# Fitting a nanobody to a bacterial phosphate acetyltransferase

The surface that the nanobody covered on its target, a bacterial phosphate acetyltransferase, was a stretch of β-strands and adjoining loops. The strands displayed a tryptophan among arginines and glutamates, while the loops offered smaller residues, including proline, glycine and valine.

Target sequence: MEIGQSAELRRRIGAAELAGFAALSGGPVPRHVPGPMLAALVSHLLGVELPGPGTNYLKQDLAFPAPAPPDTELTARVEITRLRPESRLVDLWASCRLPDGTVVCEGRALVKAPAEAFCRS

Starting nanobody: EVQLVESGGGVVQPGGSLRLSCAASGFTISEYIMYWYRQAAGIERELIASIDPASYPYYVDSVKGRFTISRDNSENTMYLQMNSLRAEDTGLYYCAKYDPARSRDRGGPSGDGFVWGQGTLVTVSS

Co-folded model of the target and the binder:
């Protein structure tokens, strides 16, 4: 891993996904993509892509500057901003954007990566 | 006290260039996503560009290839280099930062949780 390394994904969250969230959470069907679902896209990137499997989530400090409408393609991105290899700590910036560039999720993640993630590729 | 002060606006001919500055105080600019917006007369503010703490830039399609966002962390200042200016680029240019802790303080003109500068006017005319 190196500073500036990144991962991203694209997802569309529609009525079926929002209904599933309402069923799981026990609340009404949301009219916008709820913050926890946006945070889940970030967590997916951290746990699957960068640093990847075996990553422990220590802190996510996220804000939601604008509502995310349903059925709109979301781009989630994480990028390494700091590495502390002795502690296996990775700091990342995270964001989710609409196609017009509007930020619907932004913030920082702190994770502990497996030792394997610090080995050379 | 979070403050943003834009400068560098002016009158320029089509095809010309301008460099805008956004001086920040009360926070460290490199710790937040920073935005440039513009507002033409009679239109809502529109996002132009942003730069995140990882220095990753974003541009809307209408300015891609013509505008470059950057920042100088030692001066706590963000920049927008605008090249190949067109008449439709005329407007007030604002820098902004989202502040969830201050969203209830009636931050921006829309009350949207953003901290806005005063704006700098760019006029592109022959």
């Amino acid at each position: 891993m190196e500073i500036g390394q990144s991962a991203e994904l694209r997802r569309r969250i529609g009525a079926a996904e929002l209904a599933g969230f309402a069923a799981l959470s026990g609340g009404p069907v949301p009219r916008h993509v709820p913050g926890p679902m946006l945070a889940a896209l970030v967590s997916h990137l951290l746990g699957v892509e960068l640093p990847g499997p075996g990553t422990n989530y220590l802190k996510q400090d996220l804000a939601f500057p604008a509502p995310a409408p349903p059925d709109t393609e979301l781009t989630a991105r994480v990028e390494i901003t700091r590495l502390r290899p002795e502690s296996r700590l990775v700091d990342l910036w995270a964001s989710c954007r609409l196609p017009d560039g509007t930020v619907v999720c932004e913030g920082r993640a702190l994770v502990k990566a497996p030792a394997e993630a610090f080995c050379r590729s | 006290e979070v403050q943003l002060v834009e400068s560098g606006g002016g009158v320029v001919q089509p095809g010309g260039s301008l460099r805008l500055s956004c001086a920040a105080s009360g926070f460290t600019i490199s710790e937040y996503i920073m935005y440039w917006y513009r507002q033409a007369a009679g239109i809502e503010r529109e996002l132009i560009a942003s730069i995140d703490p990882a220095s990753y830039p974003y541009y809307v399609d209408s300015v891609k290839g013509r505008f470059t966002i950057s920042r100088d962390n030692s001066e706590n200042t963000m920049y927008l280099q605008m090249n190949s200016l067109r008449a439709e680029d005329t407007g007030l240019y604002y820098c902004a930062k989202y502040d969830p802790a201050r969203s209830r303080d009636r931050g921006g003109p829309s009350g949207d949780g953003f901290v806005w500068g005063q704006g700098t006017l760019v006029t592109v005319s022959s």

Residues are numbered sequentially along each chain, not by an antibody scheme. All structures and changes in binding described here were computed, not measured.

In the starting model, the binder's CDR1 lay against target residues W93, V103, E106 and R108. CDR2 also met W93 and extended over R77, E79, R97, D100 and G101, while CDR3 rested on A63 through P65. Each step made one substitution in the current lead, the best design up to that point.

## CDR2 and CDR1 around target W93 and R97

With D52Y, the first step, the nanobody was predicted to rank far below the starting design. In CDR2, D52 had touched target W93 while lying close to the like charge of target E79. Tyrosine removed that charge, but the variant could not be placed reliably on the target. The larger ring may not have fitted the interface as it then stood.

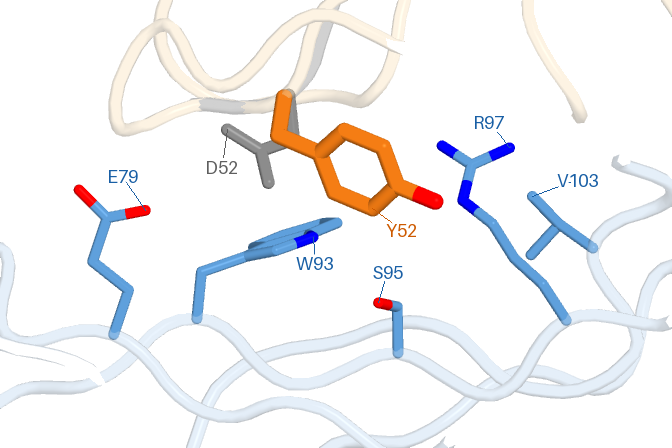
D52Y overlaid on the earlier pose, with the old side chain in gray, the new one in orange and target residues, including E79, W93 and R97, in blue. Each close-up shows one of several predicted models, with close polar atoms joined by dashes; the text follows the consensus of the predictions, so the two can differ.

In the next calculation, Y58W appeared to boost binding greatly. Y58 of CDR2 had lain against target R97, D100 and G101 and made a hydrogen bond to the G101 backbone. Tryptophan kept those neighbors without the bond, and binder D52 was no longer close to target E79. The broader ring probably covered the arginine and the loop better, and reduced repulsion may have helped. This variant became the current lead.

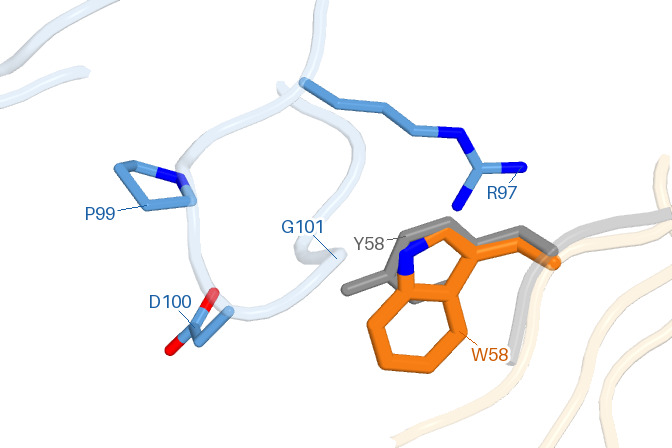
Y58W beside target R97, D100 and G101.

Incorporating I33L raised the predicted affinity. At this CDR1 position, both isomers touched target W93, V103 and E106, and binder D52 was again near target E79, so the contacts did not explain the gain. Leucine branches farther from the backbone and may simply have fitted better. The current lead now carried Y58W+I33L.

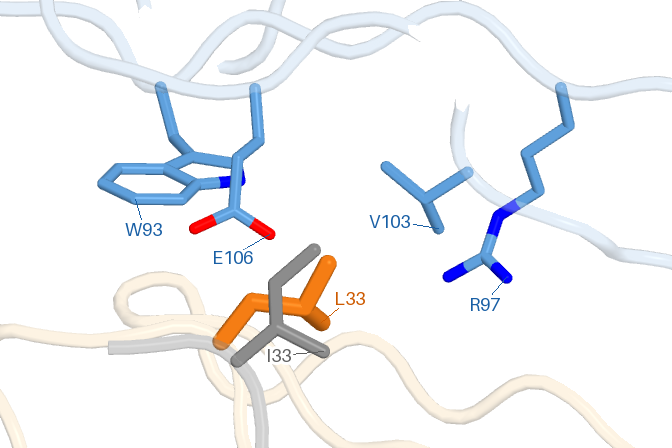
I33L among target W93, V103 and E106.

With D52Y, tried again on this background, the modelled binder ranked above the current lead. Aspartate had touched target W93 and brought a negative charge near E79. Tyrosine instead lay against E79, W93 and S95 and formed hydrogen bonds to S95 and R97, a good match for a ring with a polar tip. In CDR1, E31 gained a backbone hydrogen bond and a salt bridge with target R108, Y32 met target W93, and L33 lost touch with target E106.

The same substitution had thus given opposite results on different backgrounds. Y58W, I33L or both had presumably let the interface accommodate the ring, but no variant separated their roles. The current lead became Y58W+I33L+D52Y.

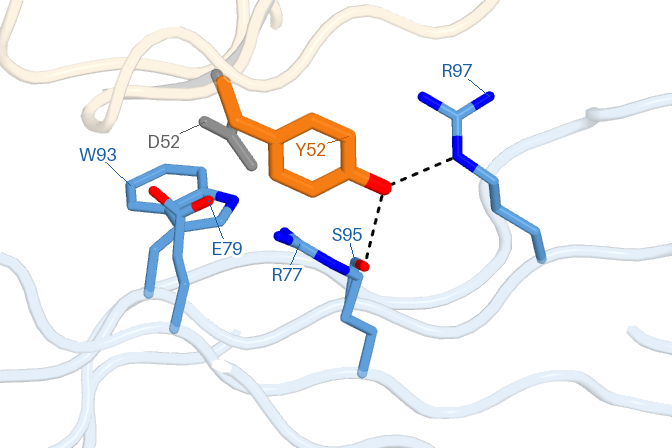
D52Y with target E79, W93, S95 and R97.

## CDR1 and CDR3 along target R108, E106 and P65

According to the prediction, E31Y severely compromised binding. E31 of CDR1 had engaged target R108 through a backbone hydrogen bond and a salt bridge, and the variant yielded no dependable model of the complex. A neutral ring cannot pair charges with arginine, which may account for the loss.

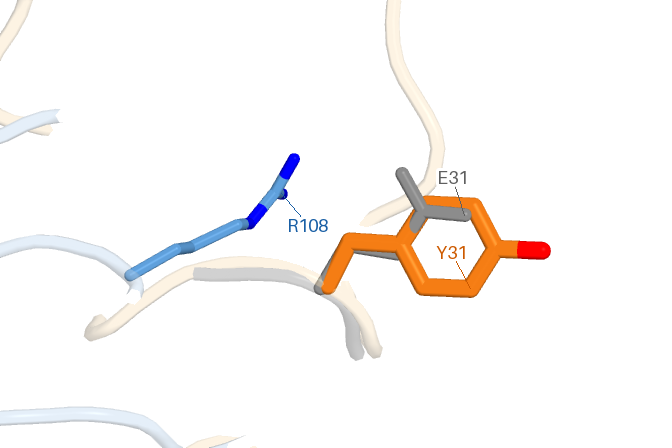
E31Y laid onto the earlier pose, next to target R108.

Introducing Y98L reduced the computed affinity. In CDR3, tyrosine had rested on target A63 and P65, whereas leucine touched P65 and E106. Elsewhere, framework residue L47 met target G101 and binder R104 formed a salt bridge with target D61, but these additions did not make up the difference. The flat ring probably covered the alanine and proline better than a branched chain could, and Y98 was retained.

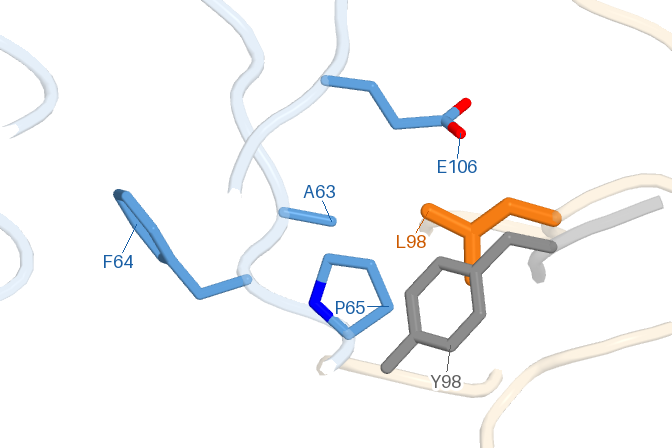
Y98L near target A63, P65 and E106.

With Y35M, the nanobody fell far below the current lead in predicted binding. Y35 of CDR1 had leaned on target V103 and made a hydrogen bond to target E106. The variant's position on the target was uncertain. Methionine is hydrophobic but has neither a rigid ring nor a hydroxyl, which suggested that nonpolar bulk alone was not enough here.

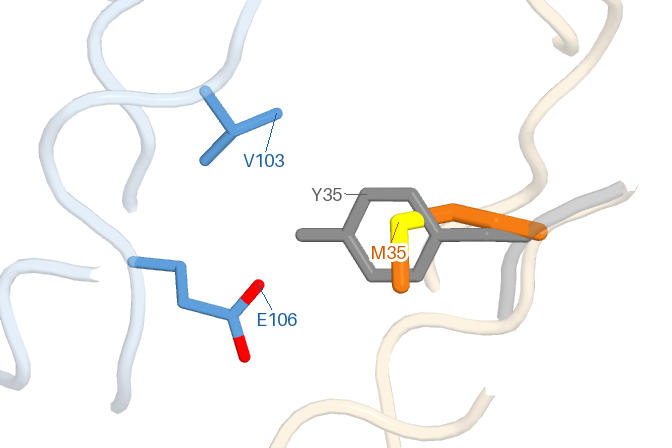
Y35M superimposed on the earlier pose, with target V103 and E106.

In the calculation, E31H appeared to weaken binding sharply, and no trustworthy arrangement of the complex emerged. Histidine can form hydrogen bonds, but it lacks the negative charge that E31 had presented to target R108. Together with E31Y, this pointed to a preference for an acidic side chain, although a poor fit for rings was also possible.

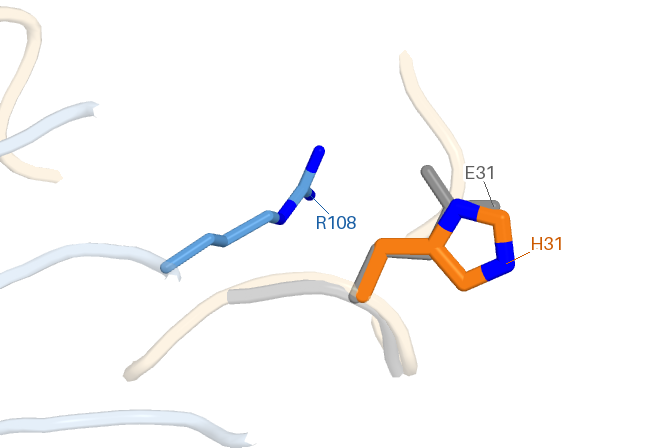
E31H placed on the earlier pose, beside target R108.

## The side chains flanking target W93

Incorporating L33P greatly lowered the expected affinity. Leucine had touched target W93 and V103, while the variant's contacts could not be assigned with confidence. Proline has less reach, restricts the backbone and lacks an amide hydrogen, so it may have disturbed both the packing and the shape of CDR1.

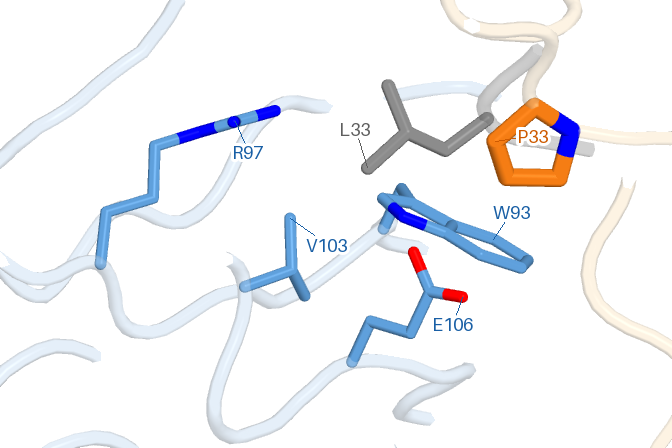
L33P with target W93, V103 and E106.

With Y52E, the binder was predicted to rank below the current lead. Glutamate kept tyrosine's contact with target W93 and its hydrogen bond to S95, and it formed salt bridges with R77 and R97. However, it also returned a negative charge to the neighborhood of target E79. In CDR1, E31 lost its salt bridge, and Y32 came away from target W93 and R108. The new charge pairs apparently did not repay these costs, so Y52 stayed.

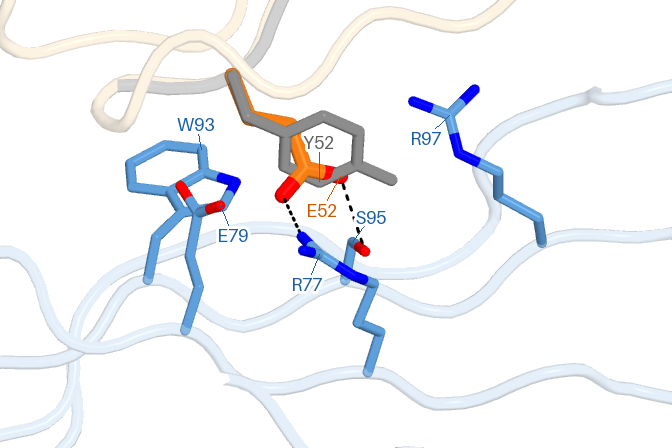
Y52E among target R77, E79, W93, S95 and R97.

As modelled, Y32V impaired binding severely. In the current lead, this CDR1 tyrosine lay against target W93 and R108, an aromatic and a cationic partner that both suit a ring. Valine was probably too short to span them, although the variant gave no reliable structure to confirm this.

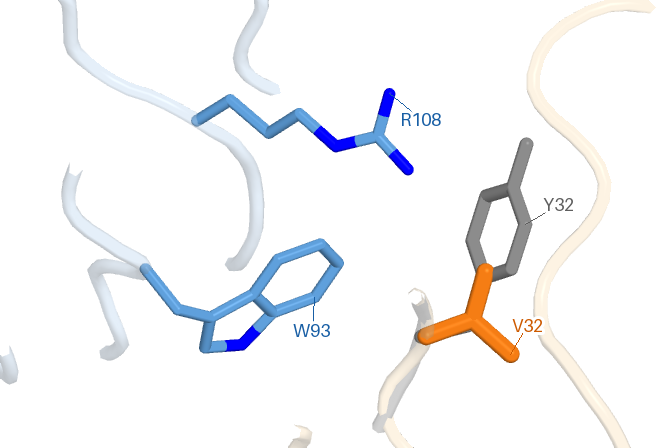
Y32V overlaid on the earlier pose, with target W93 and R108.

Introducing L33V caused a large drop in predicted affinity and left the binding geometry unresolved. The shorter side chain may have been unable to fill leucine's place against target W93 and V103. Valine, like isoleucine, also branches next to the backbone. Leucine's advantage over isoleucine, proline and valine suggested that both reach and shape mattered.

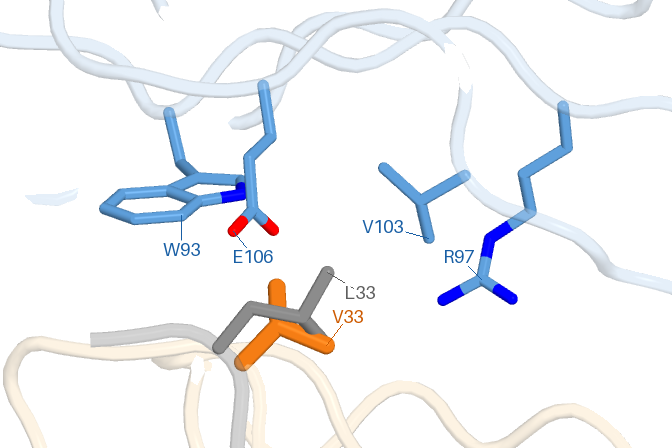
L33V near target W93, V103 and E106.

## The target loop from D100 to V103

With W58L, the nanobody ranked below the current lead in computed binding. Tryptophan had covered target R97, D100 and G101, but leucine reached only R97. Binder L47 gained a contact with target G101, while binder E31 lost its salt bridge to target R108. The result was consistent with a need for a broad side chain extending from strand to loop.

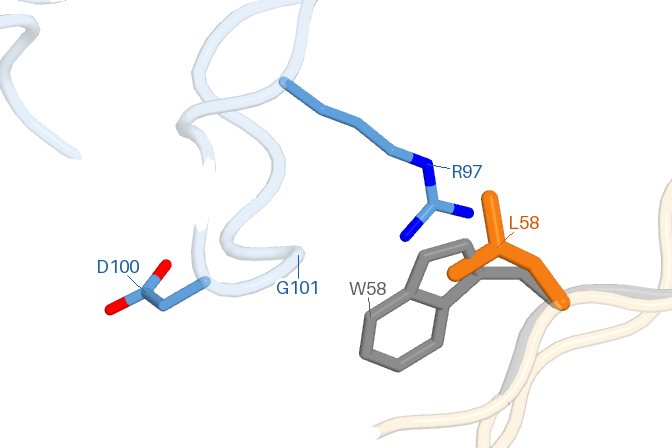
W58L beside target R97, D100 and G101.

The prediction for Y35R indicated a severe loss of binding. Arginine could in principle have paired with target E106, tyrosine's hydrogen-bond partner, but no convincing complex was obtained. As with methionine, a flexible chain seemed a poor replacement for a ring that lay on target V103 and held a hydroxyl in place.

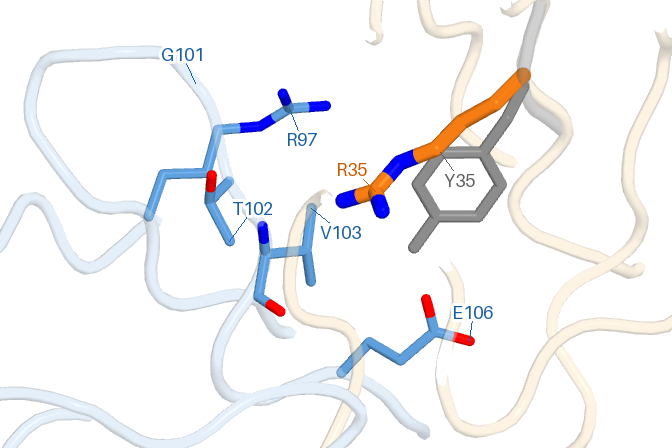
Y35R laid onto the earlier pose, with target R97, V103 and E106.

Incorporating W58N cut the expected affinity steeply, and the variant had no well-defined placement on the target. Small, polar asparagine presumably could not reproduce tryptophan's coverage of target R97, D100 and G101. The current lead was unchanged.

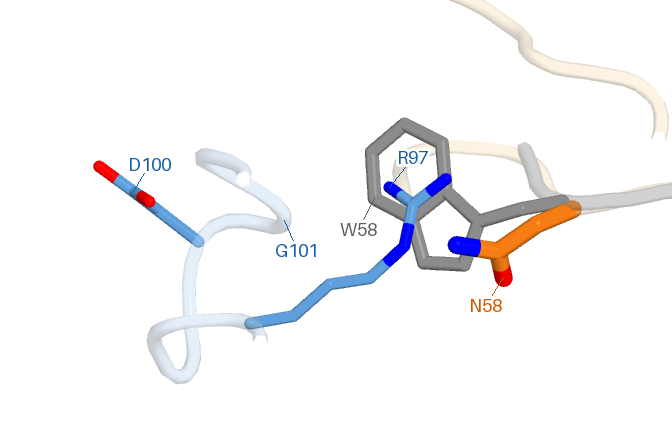
W58N superimposed on the earlier pose, near target R97, D100 and G101.

## The interface as a whole

The best design was I33L+D52Y+Y58W. It ranked far above the starting nanobody in predicted binding, and its interface was modelled with confidence.

Final sequence: EVQLVESGGGVVQPGGSLRLSCAASGFTISEYLMYWYRQAAGIERELIASIYPASYPWYVDSVKGRFTISRDNSENTMYLQMNSLRAEDTGLYYCAKYDPARSRDRGGPSGDGFVWGQGTLVTVSS

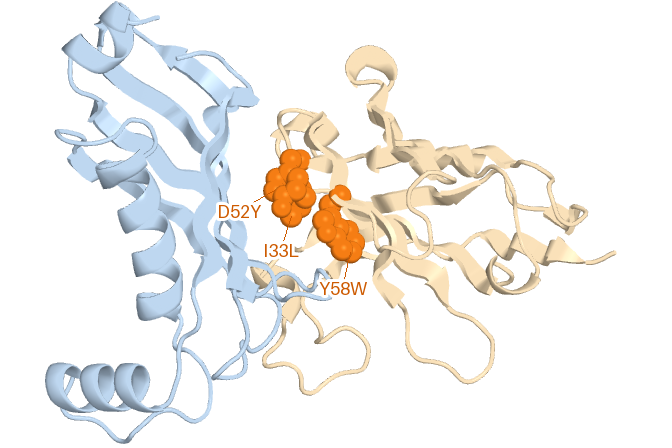
The final complex, with the target in pale blue, the binder in pale orange and the side chains changed by I33L+D52Y+Y58W as orange spheres.

The predictions favored a binder that met this charged surface largely with aromatic side chains. In CDR2, that meant tryptophan at position 58 across target R97, D100 and G101. Once L33 and W58 were present, it also meant tyrosine at 52, against target W93 and hydrogen-bonded to S95 and R97. In CDR1, they favored glutamate at 31 for target R108, tyrosine at 32 against W93 and R108, leucine at 33 against W93 and V103, and tyrosine at 35 for V103 and E106. In CDR3, tyrosine was preferred to leucine at 98, over target A63 and P65.

The predictions disfavored replacing these rings with smaller or more flexible side chains, exchanging the acid at binder position 31 for a ring, shortening the side chain at 33, and trading the tyrosine at 52 for an acid beside target E79, even when that acid brought new salt bridges.